# A nanobody against the C-terminal domain of an AMP-binding enzyme

An exposed β-strand edge offers a binder backbone hydrogen bonds, but almost any extended peptide can make those. Recognition has to come from side chains that fit the surroundings, here a mixture of nonpolar sheet, the start of a helix and scattered charges. The target was an AMP-binding enzyme C-terminal domain-containing protein from an Actinomycetota bacterium, and the binder was a 125-residue nanobody. All structures and effects on binding were computed, and none was measured.

Target sequence: MAHVDTDGFVWIEGRAGDVINRGGNKIFPGDVEEVLRLSPAVRDAAVVGAPDSRLGEVPVAFFTGRSVGAGDLERLCRDNLVPYKVPVAFHHVGELPRNEAGKVVRADLVSRVSSAEG

Starting nanobody: QVQLVESGGGSVQAGGSLRLSCAASGYTSSLRTMGWFRQAPGKEREGVAALYTDDGITYYADSVKGRFTVSLDNAKNTVYLQMNSLKPEDTALYYCAATTLYLVEFDRQSFYDYWGQGTQVTVSA

Modelled complex:
């Protein structure tokens, strides 16, 4: 397991398993998360794949920090990302679920968005 | 935790207008997107319009743009759908829906947590 933390070059634990496949377009959550952190209102962000019956998965963002209009975050993403990487939803939460090592537990976030598929 | 009750449906001739209301009650302060869906007989339910409850950004289906307007009265926790220039193809059961998420793709039904019972709109030629 290798982890290299460099801006714009994300080597994160579980990277291959975290990839969001939106209708054949691969989305690395870190690419979107880095854009979200450009907002001064965003303290922390995590992007996960939500199940989608037509596309397989779609990106959903969770963020912590100050309340900010979702239009501002959407515009930030559209200005800095190709269209298929733009999240379809934003969830403002108080905190992200983290394990004892301090890593975001993406499975918990996935289950929160997956329950809507029912 | 949240209840949605639609009203304002009815019968109208083509070219007419109706205004639908959706009163929200319960723990409504957490809601971020509220909107309207419709289902005609034999068709899948489709998104019509939605808005963000905090900044008022609105979204519309192409088939209703310029004819329908969604709006929110925060004091009453009530979302409205003003439907003008109604056509027979607008005939459907109209549902109010809400979620705690900011939905960029407002027509994703599976992301809405709360639904009303629906109110019928019938537009005759």
């Amino acid at each position: 397991m290798a982890h290299v933390d460099t801006d714009g070059f994300v080597w994160i634990e579980g990277r291959a398993g975290d990839v969001i496949n939106r209708g054949g377009n691969k989305i690395f959550p870190g690419d979107v998360e880095e854009v979200l952190r450009l907002s001064p209102a965003v303290r922390d962000a995590a992007v996960v794949g939500a199940p989608d019956s037509r596309l397989g998965e779609v990106p959903v963002a969770f963020f912590t920090g100050r309340s900010v209009g979702a239009g501002d975050l959407e515009r930030l993403c559209r200005d800095n990302l190709v269209p298929y990487k733009v999240p379809v939803a934003f969830h403002h939460v108080g905190e992200l679920p983290r394990n004892e090592a301090g890593k975001v537990v993406r499975a918990d976030l996935v289950s929160r968005v997956s329950s809507a598929e029912g | 935790q949240v209840q949605l009750v639609e009203s304002g449906g009815g019968s109208v001739q083509a070219g007419g207008s109706l205004r639908l209301s959706c009163a929200a009650s319960g723990y409504t302060s957490s809601l971020r997107t509220m909107g309207w869906f419709r289902q005609a007989p034999g068709k899948e339910r489709e998104g019509v319009a939605a808005l963000y409850t905090d900044d008022g950004i609105t979204y519309y289906a192409d088939s209703v743009k310029g004819r329908f307007t969604v709006s929110l009265d925060n004091a009453k926790n009530t979302v409205y759908l003003q439907m003008n220039s109604l056509k027979p193809e607008d005939t459907a059961l109209y549902y109010c829906a809400a979620t705690t998420l900011y939905l960029v793709e407002f027509d994703r039904q599976s992301f809405y947590d709360y639904w009303g019972q629906g109110t019928q709109v019938t537009v005759s030629a």

Residues are numbered sequentially along each chain, without an antibody numbering scheme.

In the starting model, the binder's CDR3 ran along the strand edge, with Y102 bonded backbone to backbone with target F90, and V104 and E105 likewise with target V88. Further along the loop, F111 lay on the sheet. From CDR2, Y52 rested against target A70 and Y59 hydrogen-bonded to target E74. Each variant carried one swap and was compared with the working design, meaning the best sequence up to that point.

## The sheet face and its margins

The first variant, F111L in CDR3, was predicted to impair binding severely. The phenylalanine had covered a nonpolar patch formed by target A50, V60, V88 and A89. With leucine, the nanobody could not be placed reliably on the target, so there were no trustworthy new contacts to read. Presumably the smaller side chain left too much of the patch uncovered in this design.

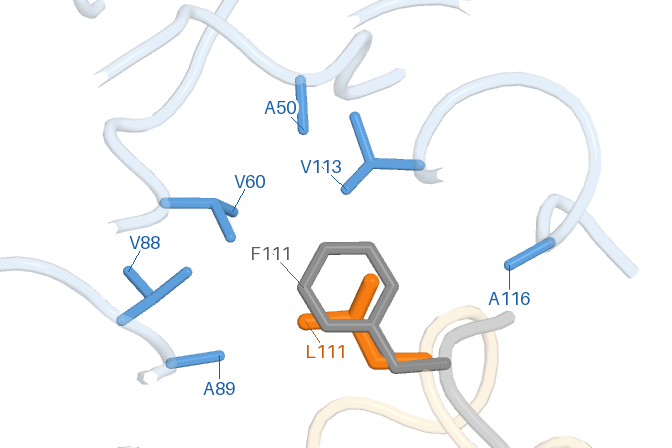
The F111L swap near target A50, V60, V88 and A89, with the old side chain gray, the new one orange and target residues blue. Here and below, any dashes link polar atoms that lie close in one sampled model; the text counts only contacts that most of the models share.

I57L, in CDR2, left predicted affinity essentially unchanged. Isoleucine and leucine both just grazed target G71, so moving the branch point of the side chain had little to act on. The working design kept I57.

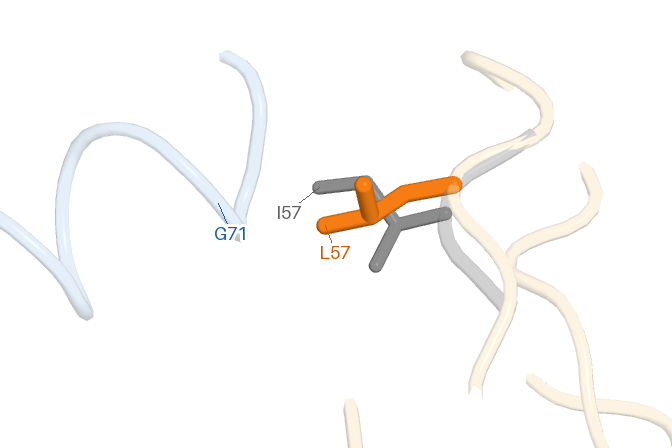
The I57L swap beside target G71.

For R108I, in CDR3, the predicted effect was negative. The arginine had formed a salt bridge with target D52 and lain against target V58 and V88, though it also sat near the like charge of target R22. Isoleucine kept only the V88 contact. Losing the salt bridge and the arginine's reach probably cost more than was gained by relieving any repulsion.

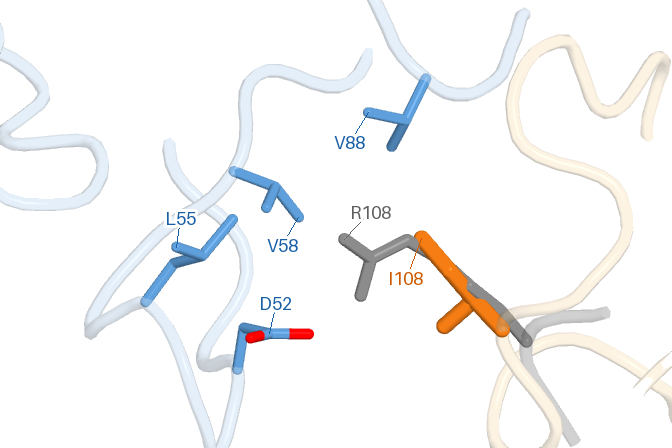
The R108I swap among target D52, L55, V58 and V88.

With F111G, predicted affinity fell steeply. Glycine has no side chain to lay over target A50, V60, V88 and A89, and the modelled complex again became too uncertain to interpret. The extra backbone freedom may also have loosened the loop.

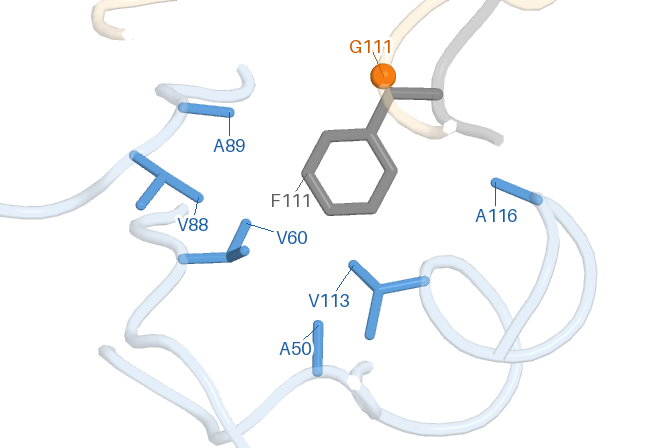
The F111G swap over target A50, V60, V88 and A89.

F111I, too, was expected to hurt badly. It gave no dependable binding geometry, although isoleucine is thoroughly hydrophobic. Together, the swaps at 111 suggested that the starting design relied on the breadth of an aromatic ring to cover this part of the sheet.

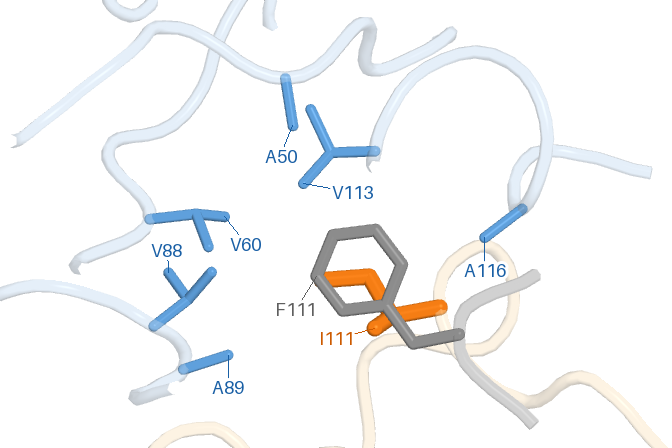
The F111I swap facing target A50, V60, V88 and A89.

Next door, S110I was predicted to impair binding. Serine had only brushed A116 and E117 in the target's C-terminal tail. Isoleucine pressed against E117, while the binder's F111 lost its contact with target A89. A bulky nonpolar group makes a poor partner for glutamate, and it may have nudged the neighbouring ring out of place. The starting sequence remained the working design.

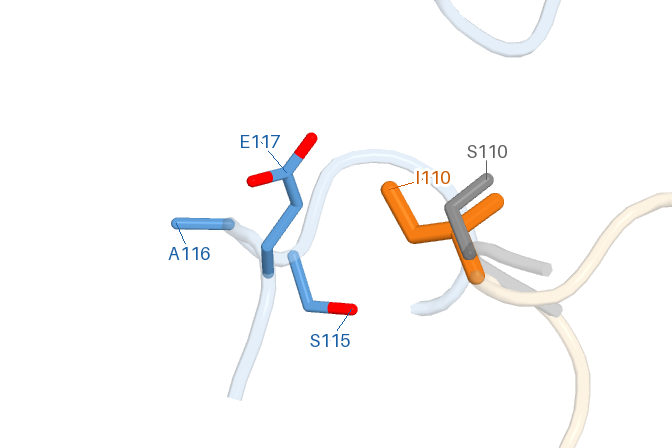
The S110I swap beside target S115, A116 and E117.

## Between the sheet and the helices

Predicted affinity rose with L101F, in CDR3. Leucine had rested only against target H91, whereas phenylalanine kept that contact and extended to target V60, F62, A89 and V113. The binder's F111 gave up its contact with target V88. The larger, flat ring appeared to fill a nonpolar space between the sheet and the C-terminal helix that leucine had left open. This variant became the working design.

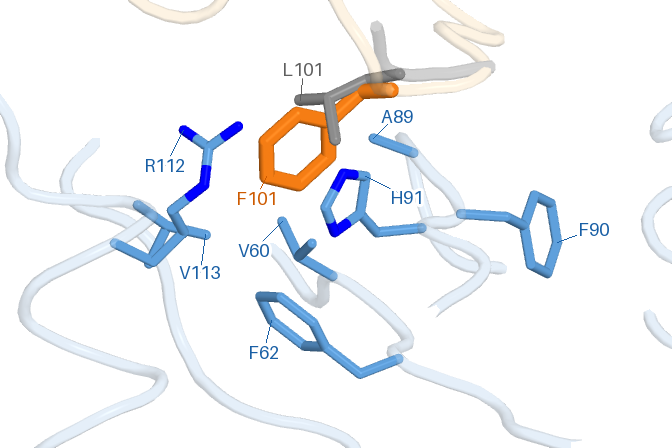
The L101F swap among target V60, F62, A89, H91 and V113.

The predicted effect of D55T, in CDR2, was neutral. The aspartate had been only loosely in touch with target G69 and A70, and threonine made no persistent contact. Elsewhere, target V88 regained contact with the binder's F111 and lost its packing against E105. Position 55 seemed to contribute little in this arrangement, and the aspartate stayed.

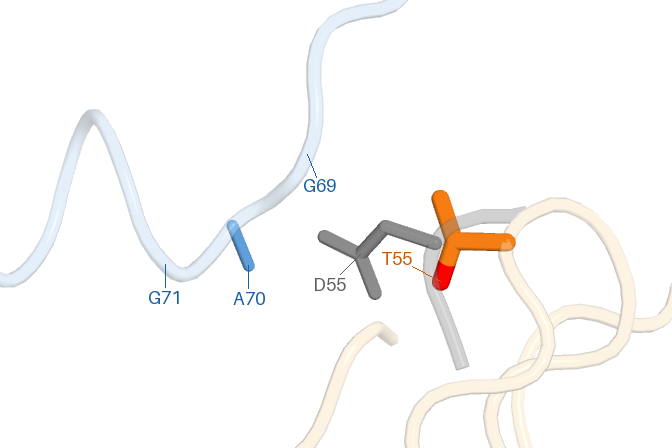
The D55T swap near target G69, A70 and G71.

F111L came up again, now alongside F101, and was predicted to improve binding. The ring at 111 had been lying against target V60 and A89, while leucine met target V113 instead. The binder's R108 also no longer sat close to target R22.

The same swap had been very damaging in the starting design, and the only difference in sequence was L101F. The likely explanation is that F101 now covered V60 and A89 itself, making a second ring unnecessary and letting leucine settle against the helix. The working design now carried both swaps.

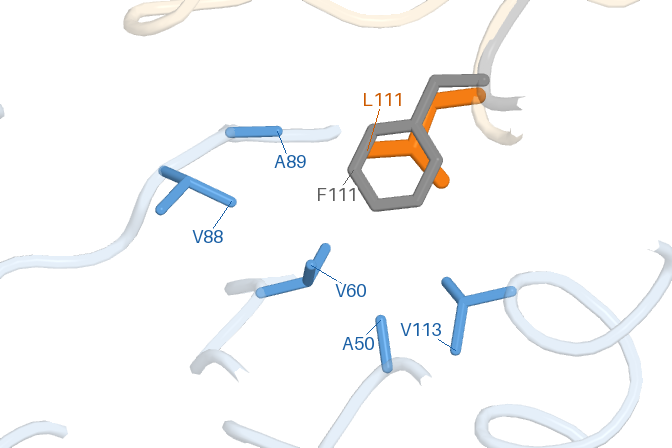
The F111L swap in the F101 background, with target V60, A89 and V113.

T100N, in CDR3, was expected to hurt. Threonine had hydrogen-bonded to target H91 and R112 and also rested against H91. Asparagine kept that packing and a backbone hydrogen bond to H91 but lost the link to R112, while the binder's F101 picked up target A89. The short hydroxyl side chain probably suited the spacing better than the longer amide, and it was retained.

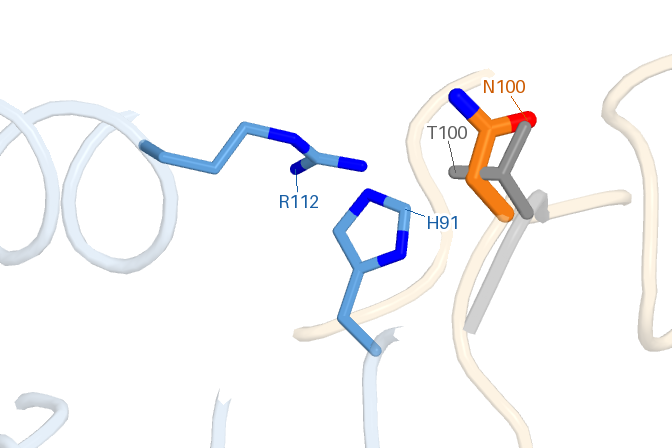
The T100N swap beside target H91 and R112.

S110A made no appreciable difference to predicted affinity. Serine and alanine each lay at the very edge of contact with target S115, so the hydroxyl seemed dispensable. Taken with S110I, this suggested that small size mattered more than polarity here. Serine stayed in the working design.

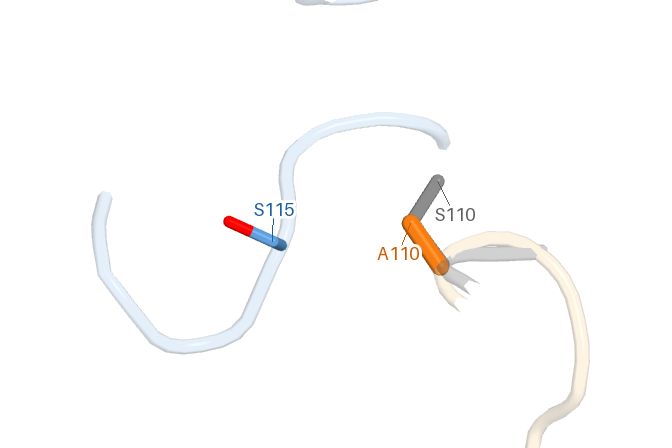
The S110A swap next to target S115.

## The strand edge and the start of the adjacent helix

For Y102I, in CDR3, the predicted effect was positive. In the working design, tyrosine touched target A70 and made the backbone hydrogen bond to target F90. Isoleucine preserved both and added side-chain packing against F90. New hydrogen bonds to the target's backbone also appeared, from binder R32 to V68, D54 to A70 and D55 to G71, while T100 lost its packing against target H91.

A β-branched residue suits an extended strand, and its compact shape may have let CDR1 and CDR2 approach the helix more closely. The first turn of a helix exposes backbone NH groups, which are natural partners for aspartates. I102 joined the working design.

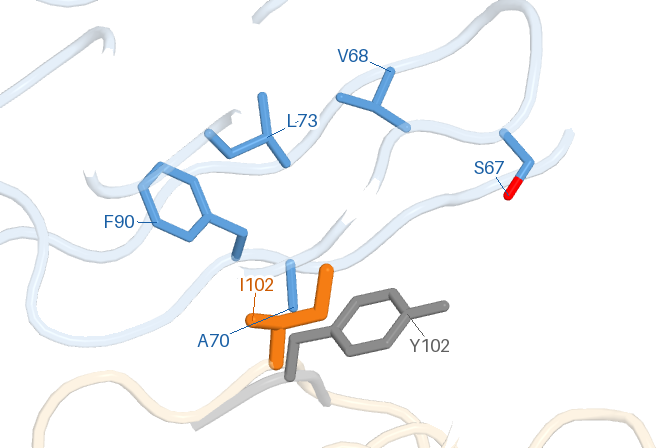
The Y102I swap with target V68, A70, L73 and F90.

Predicted affinity fell with I102S. Serine kept the backbone bond to target F90 but lost the side-chain contacts with A70 and F90, and the hydrogen bonds from binder R32, D54 and D55 disappeared. Renewed contacts of T100 with target H91 and R112, and of F101 with target A89, did not compensate. Simply making room was apparently insufficient, and the position seemed to need a compact nonpolar group to fill it.

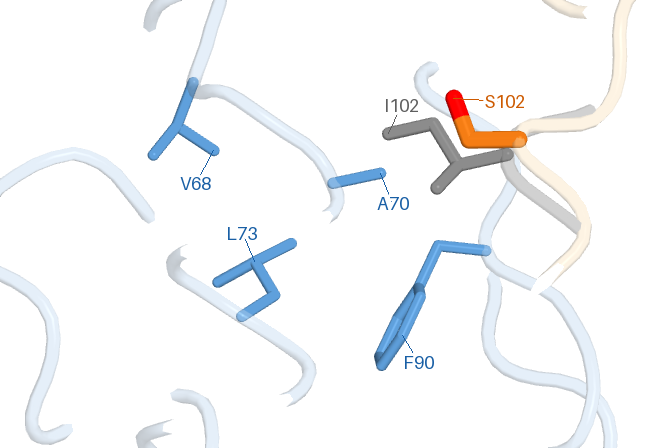
The I102S swap with target V68, A70, L73 and F90.

In CDR1, R32K was predicted to impair binding. Arginine had hydrogen-bonded to the backbone of target V68, whereas lysine merely skimmed target S67. Since the positive charge was preserved, the reach and hydrogen-bonding geometry of the guanidinium group were probably what counted.

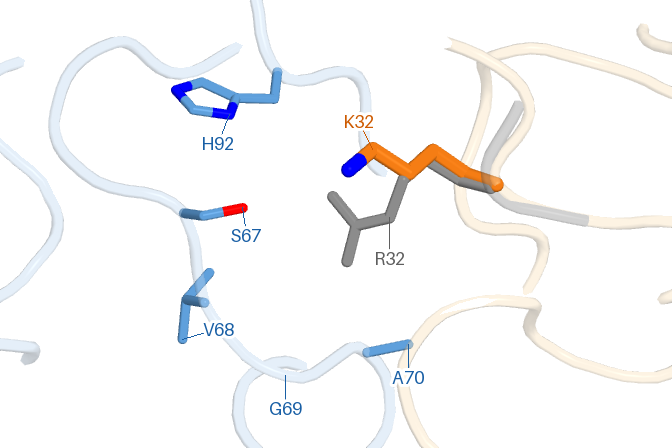
The R32K swap near target S67 and V68.

D55Y was expected to hurt as well. Tyrosine traded the aspartate's hydrogen bond to the backbone of target G71 for packing against target G69 and A70. The binder also lost the bond from Y59 to target E74 and the contact between I102 and A70. Unlike the earlier D55T, this swap removed an aspartate that was engaged with the helix, and the bulky ring may also have displaced its neighbours.

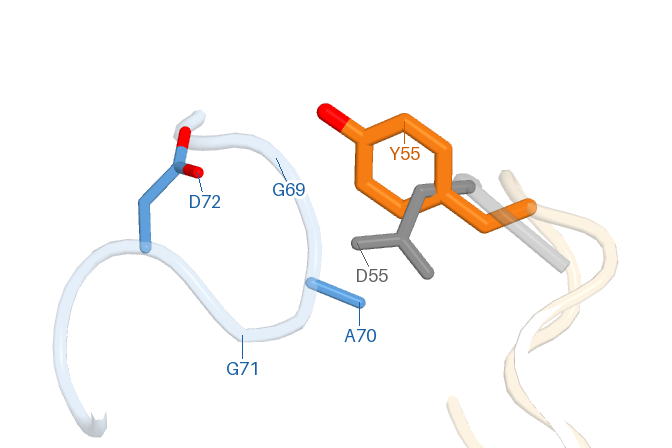
The D55Y swap against target G69, A70 and G71.

The predicted effect of R32P was negative. Proline cannot donate a hydrogen bond to the backbone of target V68, and it found no lasting contact of its own, although the binder's F101 gained target A89. As with lysine, losing the V68 bond was a plausible cause, and proline may additionally have constrained CDR1.

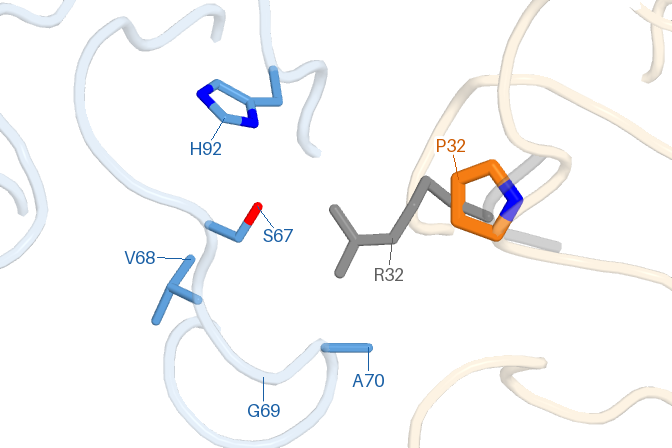
The R32P swap near target S67, V68 and G69.

## The interface as a whole

The best design overall carried L101F, Y102I and F111L, all in CDR3. Its predicted binding was far better than that of the starting nanobody, and its interface was modelled with confidence.

Final nanobody: QVQLVESGGGSVQAGGSLRLSCAASGYTSSLRTMGWFRQAPGKEREGVAALYTDDGITYYADSVKGRFTVSLDNAKNTVYLQMNSLKPEDTALYYCAATTFILVEFDRQSLYDYWGQGTQVTVSA

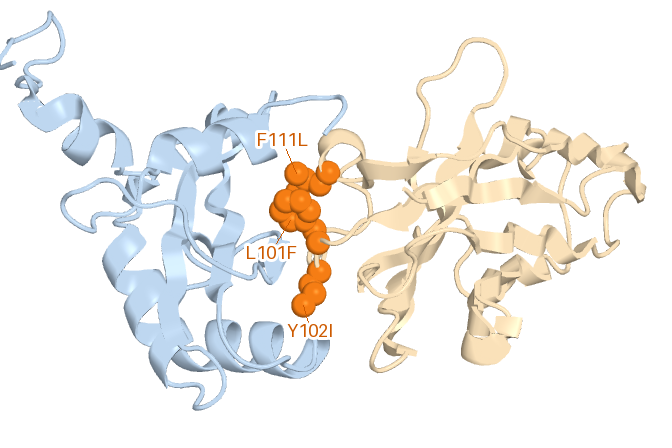
The final complex, with the target pale blue, the binder pale orange and the side chains that differ from the start shown as orange spheres.

The predictions favor a binder that pairs with the strand edge at target V88 and F90 and fills the nonpolar space beside it. That means an aromatic ring at binder position 101, against target V60, F62, H91 and V113, and a compact hydrophobe such as isoleucine at 102, against target A70 and F90. Leucine is favored at 111, but only with F101 in place. Without it, 111 needed to keep its own ring.

Around this core, the predictions favor arginine at 32 for the backbone of target V68, aspartate at 55 for the backbone of target G71, threonine at 100 beside target H91, and arginine at 108 for target D52. The binder's V104 and E105 held the strand pairing, and the final model also linked binder Y52 and Y59 to target E74, D54 to target A70, E105 to target R22 and D113 to target R112. None of these positions was varied, so their preferences remain untested.

The changes to avoid, on these predictions, are bulk at 55 or 110, a small polar residue at 102, the loss of either arginine at 32 or 108, and any combination that leaves the patch around target V60 without an aromatic ring.